# Side-chain substitutions in a nanobody against a Moraxella DUF5376 protein

The target is a DUF5376 family protein from Moraxella, possibly a single domain of it: MNINFFYKESETFKDGVFRPIAVCDGINKNYEIFCEYISELDIEFTKNIICNINESNFSFNISSESWGCEIDGDFIKIYFLYDEENPDYTSFISLNDFKFIINAWMDFLVKEDRNGVRLSLNSP

The starting nanobody, numbered sequentially rather than by an antibody scheme, is: QVQLQESGGGLVEAGGSLRLSCLGSGLPFVSFIAGWFRQAPGKEREFVASIGSRGRGTNYADSVKGRFTISRDNAKNTVYLQMSSLKPEDTAVYYCAGERKYGDAVWGQGTQVTVSS

Co-folded model of the target and the binder:
Amino acid sequence: MNINFFYKESETFKDGVFRPIAVCDGINKNYEIFCEYISELDIEFTKNIICNINESNFSFNISSESWGCEIDGDFIKIYFLYDEENPDYTSFISLNDFKFIINAWMDFLVKEDRNGVRLSLNSP
Amino acid sequence: QVQLQESGGGLVEAGGSLRLSCLGSGLPFVSFIAGWFRQAPGKEREFVASIGSRGRGTNYADSVKGRFTISRDNAKNTVYLQMSSLKPEDTAVYYCAGERKYGDAVWGQGTQVTVSS
């Protein structure tokens, strides 16, 4: 399982704006939805997520604009805010994978790495 | 399948305003880069405005800068184009478009905007 971070200009709009995106290689829906969630996170919000997880004692909403995100024991539940009960739009990611990937996303955004980043995961 | 449906076109006098809407269906449109193109009779389709999935990263053609504003309402799965200070040269069919990082562009059927002098 691999997740790729890179900057992309829209092929349709060709607007000169390169936007950071996260894309999952393969067929794991949990990580596909997680990549949709990550792609909505800017530097400031990503930093706040990391800080709140590290402190564990603070309530902080870690939901993105479109995706609800809740800590549930050792797992993170991600769900679509505008269809919350639809299992096709629901993802469960281990807290350890969430932490690893979100920190990598922060590093990627801070560096503005135009060559991209590839993360290898052991998840099935 | 994602489908896009434009509305809000019509006839308006020069100097007037219109608000176009683009409603997505089939999948969450909120994760798309979205925007508007227009095509006047006998001309090529041209870019008007775009907006990123979080409503950030807006861009405008020079010909509409300062007069048009693109926005989105993710709760309604809708993208808007507020057009102000309309000119006869803004007369065109306006097309909504969306692009997801895994797929090809999706286009609406278009809505006519006619600006009379």
């Amino acid at each position: 399982m691999n997740i790729n971070f890179f900057y992309k200009e829209s092929e349709t709009f060709k607007d000169g704006v390169f936007r950071p995106i996260a894309v999952c290689d393969g067929i794991n829906k949990n990580y596909e939805i997680f990549c949709e969630y990550i792609s909505e996170l800017d530097i400031e919000f990503t930093k706040n997520i990391i800080c709140n997880i590290n402190e564990s004692n603070f309530s902080f909403n870690i939901s993105s604009e479109s995706w609800g995100c809740e800590i549930d024991g050792d797992f993170i539940k991600i769900y679509f805010l505008y269809d919350e009960e639809n299992p096709d739009y629901t993802s469960f990611i281990s807290l350890n994978d969430f932490k690893f990937i979100i920190n990598a996303w922060m590093d990627f955004l801070v560096k503005e790495d135009r060559n991209g980043v590839r993360l290898s995961l052991n998840s099935p | 399948q994602v489908q896009l449906q434009e509305s809000g076109g019509g006839l308006v006098e020069a100097g007037g305003s219109l608000r176009l809407s683009c409603l997505g269906s089939g999948l969450p449109f909120v994760s798309f880069i979205a925007g508007w193109f227009r095509q006047a009779p006998g001309k090529e389709r041209e870019f008007v405005a775009s907006i990123g999935s979080r409503g950030r990263g807006t861009n405008y053609a020079d010909s509409v800068k300062g007069r048009f504003t693109i926005s989105r309402d993710n709760a309604k799965n809708t993208v808007y184009l507020q057009m102000s200070s309309l000119k006869p040269e803004d007369t065109a069919v306006y097309y909504c478009a969306g692009e997801r990082k895994y797929g090809d562009a999706v286009w609406g059927q278009g809505t006519q905007v006619t600006v009379s002098s």

All structures and binding outcomes here are computed predictions, and none has been tested by experiment.

## 1. I33L

What happens when Ile33 in the binder's CDR1 becomes its isomer, leucine?

Predicted affinity is about the same, so the starting design stays. Leu33 meets the target's Ser10, Phe13 and Arg19, just as isoleucine does, suggesting that either hydrophobic shape fits here.

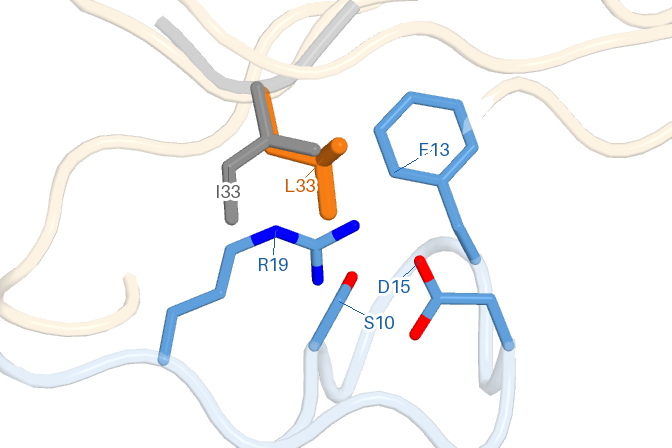
I33L is shown beside Ser10, Phe13, Asp15 and Arg19, with the old side chain gray, the new one orange and target residues blue. Throughout, dashed lines are the polar contacts of just the one model drawn; the discussion ignores those that don't recur across predictions.

## 2. S50R

How does arginine compare with serine at position 50 in CDR2?

The two are level by the score, and serine is retained. Ser50 touches the target's Phe13 and hydrogen-bonds to Asp15. Arg50 keeps the Phe13 contact and forms a salt bridge with Asp15, but also brings its positive charge near the target's Arg19. Attraction and repulsion may roughly cancel.

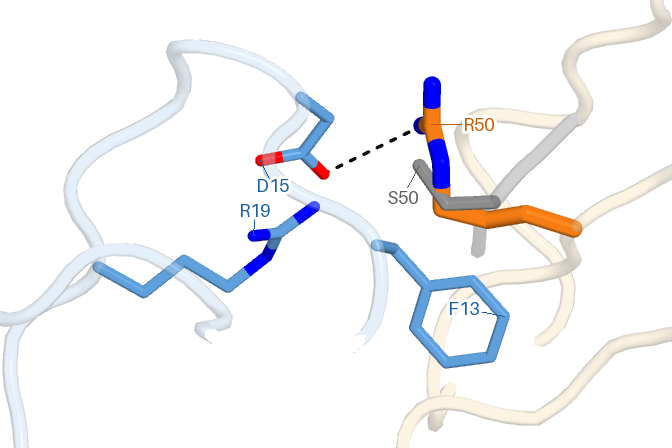
S50R is shown with the target's Phe13, Asp15 and Arg19.

## 3. S31G

What is the effect of removing the side chain of Ser31 in CDR1?

Predicted binding is essentially unchanged, and the substitution is not kept. Ser31 only grazes the target's Glu36, and glycine makes no lasting contact, so there appears to be little to lose in this design.

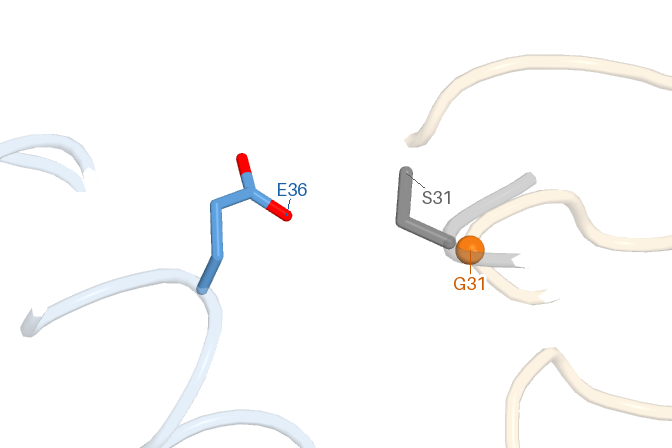
S31G is shown near the target's Glu36.

## 4. S50Y/E99Y

How does the binder fare with tyrosines at position 50 in CDR2 and position 99 in CDR3?

The pair is predicted to weaken binding and is dropped. The variant cannot be placed reliably on the target. In the starting design, Glu99 hydrogen-bonds to the target's Ser10 and Thr12 side chains and to the backbone of Glu11 and Thr12. Tyrosine is unlikely to reproduce that network, though replacing Ser50 may also contribute.

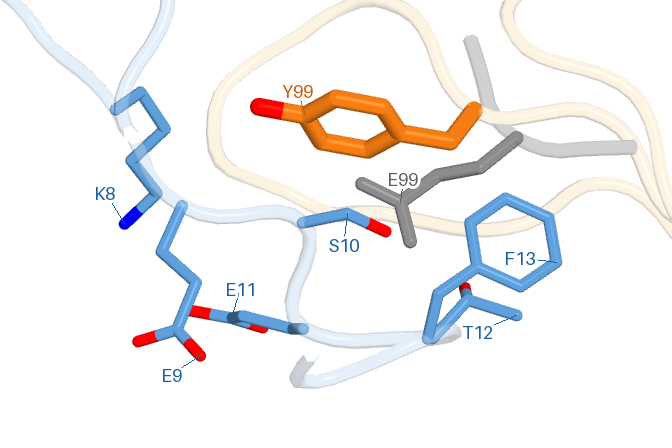
E99Y is shown with the target's Lys8 through Phe13.

## 5. G35F/N59Y

What follows from placing aromatic rings at position 35 in CDR1 and position 59 in CDR2?

This variant is inferior by the score, so the starting design stands. Its binding arrangement is uncertain. Gly35 ordinarily lies just within reach of the target's Phe13, while Asn59 hydrogen-bonds to the backbone of Asp15. Crowding near Phe13 or loss of that bond could be responsible.

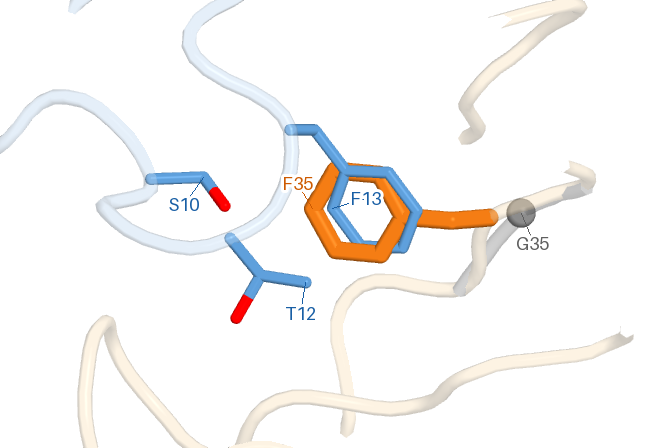
G35F is shown near the target's Ser10, Thr12 and Phe13, with the variant laid onto the earlier design's pose.

## 6. P28F

What does exchanging Pro28 in CDR1 for phenylalanine do?

Predicted affinity is higher, and this variant becomes the best design so far. Proline rests against the target's Phe80 and Tyr89, whereas Phe28 lies against the target's Glu32, Ile33, Glu36 and Trp67. The binder's Ser31 also gains a hydrogen bond to Glu36, and its Arg100 a salt bridge with Glu32. Removing proline's backbone constraint may let the loop settle differently.

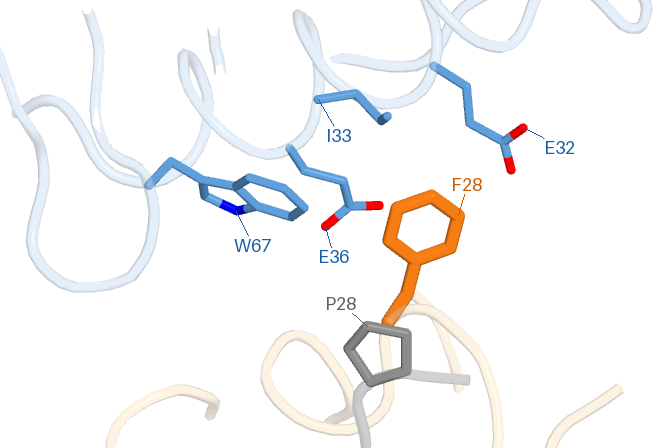
P28F is shown with the target's Glu32, Ile33, Glu36 and Trp67, with the earlier binder laid onto the variant's pose.

## 7. S50T/G52R/A97Q

What comes of enlarging Ser50 and Gly52 in CDR2 together with Ala97 in CDR3?

Predicted affinity is lower, and all three substitutions are discarded. No dependable model of the complex emerges. Before the change, Ser50 and Ala97 both touch the target's Phe13, while Gly52 has no consistent partner. Extra bulk around that ring is a possible cause, but position 50 tolerates arginine in variant 2, and no substitution is isolated here.

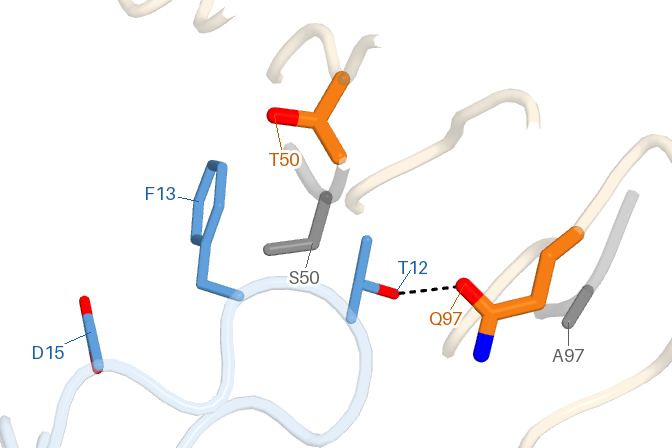
A97Q and S50T are shown with the target's Thr12, Phe13 and Asp15.

## 8. S31R

How does the P28F design respond to arginine at position 31 in CDR1?

The substitution is predicted to weaken binding, so serine stays. In this background Ser31 hydrogen-bonds to the target's Glu36. Arginine could in principle pair with that acid, yet the variant's position on the target is unresolved. Since glycine is tolerated in the starting design, the long side chain may simply lack room.

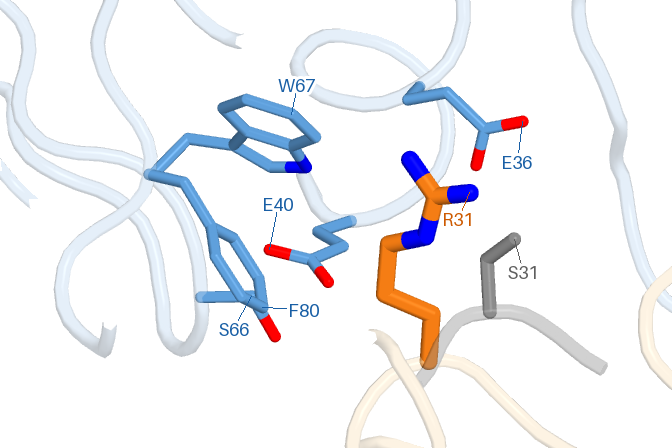
S31R is shown with the target's Glu36, Glu40, Ser66, Trp67 and Phe80.

## 9. L27N

What happens when hydrophobic Leu27 in CDR1 becomes polar asparagine?

The variant is superior by the score and is carried forward. Both side chains touch the target's Tyr89, so the local contact does not explain the gain. Elsewhere, the binder's Phe32 comes against the target's Lys8, Ser10 and Arg19, while Phe28 leaves the target's Ile33, Glu36 and Trp67. The benefit probably comes from a rearranged CDR1.

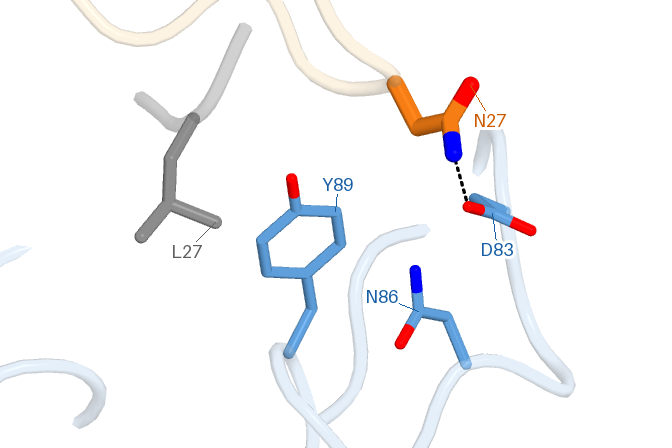
L27N is shown with the target's Asp83, Asn86 and Tyr89, with the earlier binder laid onto the variant's pose.

## 10. I33L/G55R/K101Y

What results from one substitution in each CDR?

Together they are predicted to strengthen binding, and all three enter the best design so far. Lys101 has a salt bridge with the target's Glu36 and hydrogen bonds that include one to Ser39. Tyr101 trades these for packing against Ile21, Glu36 and Ser39, so the charge appears dispensable.

Arg55 reaches the target's Asp42, where glycine only brushes Glu65. Leu33 keeps the target's Phe13 and exchanges Ser10 for Arg19. I33L alone is neutral in variant 1, which points tentatively to the other two substitutions without separating them.

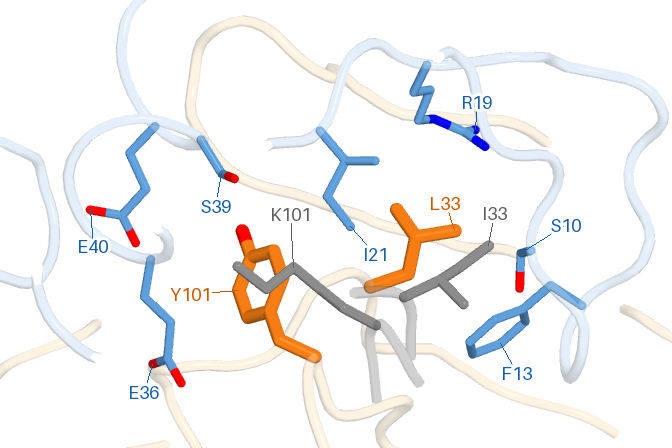
K101Y and I33L are shown with the target's Ser10, Phe13, Arg19, Ile21, Glu36, Ser39 and Glu40.

## 11. N27L/V30G

How does CDR1 respond to restoring Leu27 while replacing Val30 with glycine?

The result is inferior by the score, and neither substitution is kept. Leu27 retains the target's Phe80 and Tyr89 and adds Trp67. However, Val30's contacts with Glu36, Trp67 and Phe80 give way to faint ones with Glu40 and Ser66. Losing valine's hydrophobic surface is a plausible cost, though variant 9 suggests that leucine may be a handicap too.

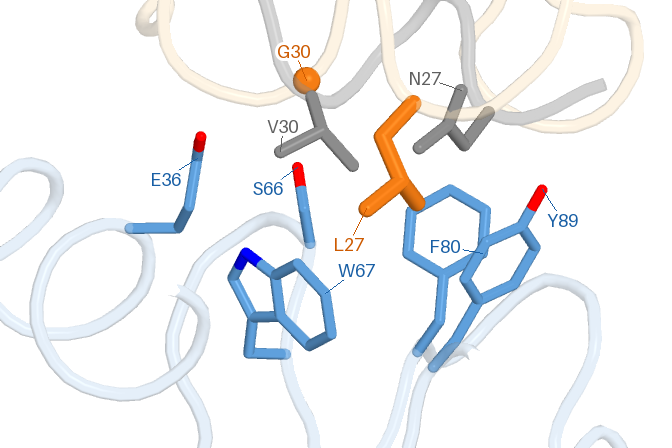
N27L and V30G are shown with the target's Glu36, Ser66, Trp67, Phe80 and Tyr89.

## 12. A34M

What does lengthening Ala34 in CDR1 to methionine do?

Predicted affinity falls, so alanine remains. Either residue only skims the target's Phe13. The effect seems indirect: the binder's Phe32 loses the target's Lys8 and Ser10, and Val30 shifts from Trp67 to Tyr82. New contacts from Phe28 to the target's Trp67 and Tyr89 apparently do not compensate.

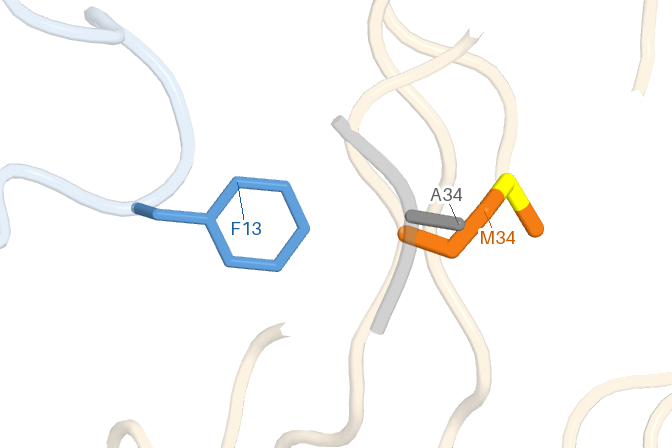
A34M is shown near the target's Phe13.

## 13. F29I/G52S

What is the effect of isoleucine at position 29 in CDR1 combined with serine at position 52 in CDR2?

Predicted affinity is far higher, making this the best design so far. Phe29 hardly reaches the target's Ser66, whereas Ile29 nestles against Phe80 and Tyr82, aromatic partners well suited to a branched hydrocarbon. Ser52 adds only a marginal contact with the target's Arg19.

CDR2's contacts also shift, with Arg54 gaining the target's Glu40 and Arg55 leaving Asp42. Ile29 is the more visible explanation, but the gain belongs to the pair.

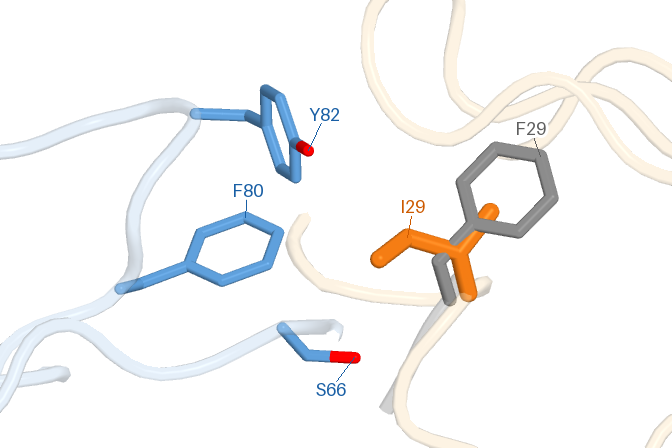
F29I is shown with the target's Ser66, Phe80 and Tyr82.

## 14. G26E/I29Q/G35V

How does the design fare with these three substitutions along CDR1?

It is far inferior by the score, and the variant is set aside. Glu26 finds no stable partner, where glycine lies at the edge of the target's Phe80 and Tyr89. Gln29 still meets Phe80 and Tyr82, but with a polar amide, and Val35 presses against Phe13.

The binder's Asn27 also loses the target's Phe80 and Tyr89, and Val30 loses Glu36. A poorer fit of CDR1 on the aromatic patch is likely, though no single substitution can be blamed.

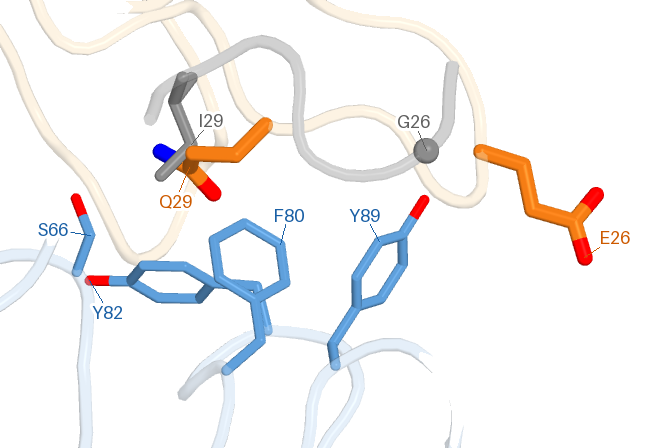
I29Q and G26E are shown with the target's Ser66, Phe80, Tyr82 and Tyr89.

## 15. F32M

How does methionine compare with phenylalanine at position 32 in CDR1?

It is predicted to weaken binding greatly, so phenylalanine stays. Phe32 spans the target's Lys8, Ser10, Arg19 and Ile21, while Met32 holds only Arg19. In CDR2, Ser50 loses its hydrogen bond to the target's Asp15, and Ser53 and Arg54 lose Glu40. The broad, rigid ring seems to support the wider interface in a way that a flexible chain cannot.

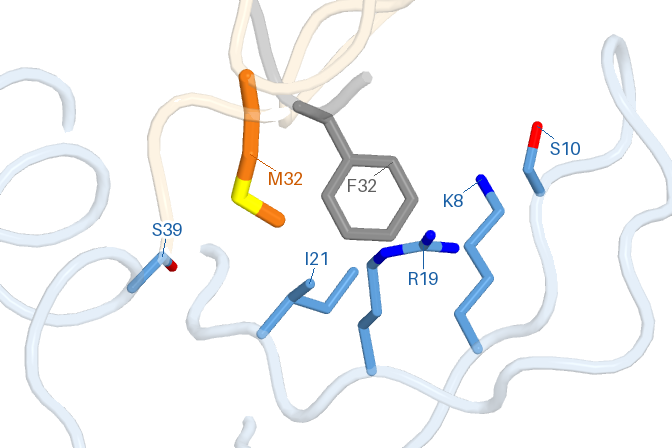
F32M is shown with the target's Lys8, Ser10, Arg19, Ile21 and Ser39.

## What this target wants from a binder

The best design overall is variant 13, carrying L27N/P28F/F29I/I33L/G52S/G55R/K101Y. It is far superior to the start by the score, and its interface is modelled with confidence.

Its sequence is: QVQLQESGGGLVEAGGSLRLSCLGSGNFIVSFLAGWFRQAPGKEREFVASISSRRRGTNYADSVKGRFTISRDNAKNTVYLQMSSLKPEDTAVYYCAGERYYGDAVWGQGTQVTVSS

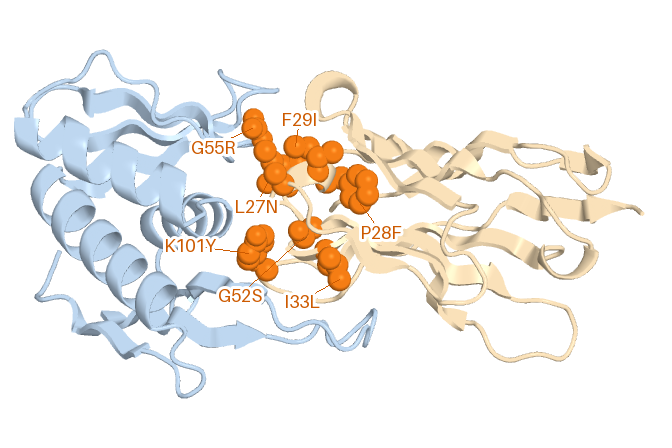
The final complex is shown with the target pale blue, the binder pale orange and side chains that differ from the start as orange spheres.

In CDR1, the predictions favor an aromatic ring at position 32, and branched hydrophobic residues at 29 and 30 against the target's Trp67, Phe80 and Tyr82. Asn27 is preferred to leucine and Phe28 to proline, probably for their effects on loop shape, since Phe28 is not among the final design's main contacts.

The target's Thr12 and Phe13 are enclosed by binder Leu33, Ser50 and Ala105 and by framework Phe37, Phe47 and Trp107. Hydrogen bonds surround this patch: Ser50 and Asn59 engage the target's Asp15, while Glu99 engages Ser10 through Thr12 and forms a salt bridge with Lys8. Binder Tyr101 and Tyr102 cover the target's surface around Ile21, Val23 and Glu36, and Arg54 hydrogen-bonds to the target's backbone at Ser39 and Leu41.

The predictions argue against methionine at binder positions 32 and 34 and arginine at 31. Less certainly, because these substitutions come only in combinations, they favor keeping Gly26, Gly35 and Ala97 small, preserving Glu99, and avoiding glutamine at 29 or glycine at 30.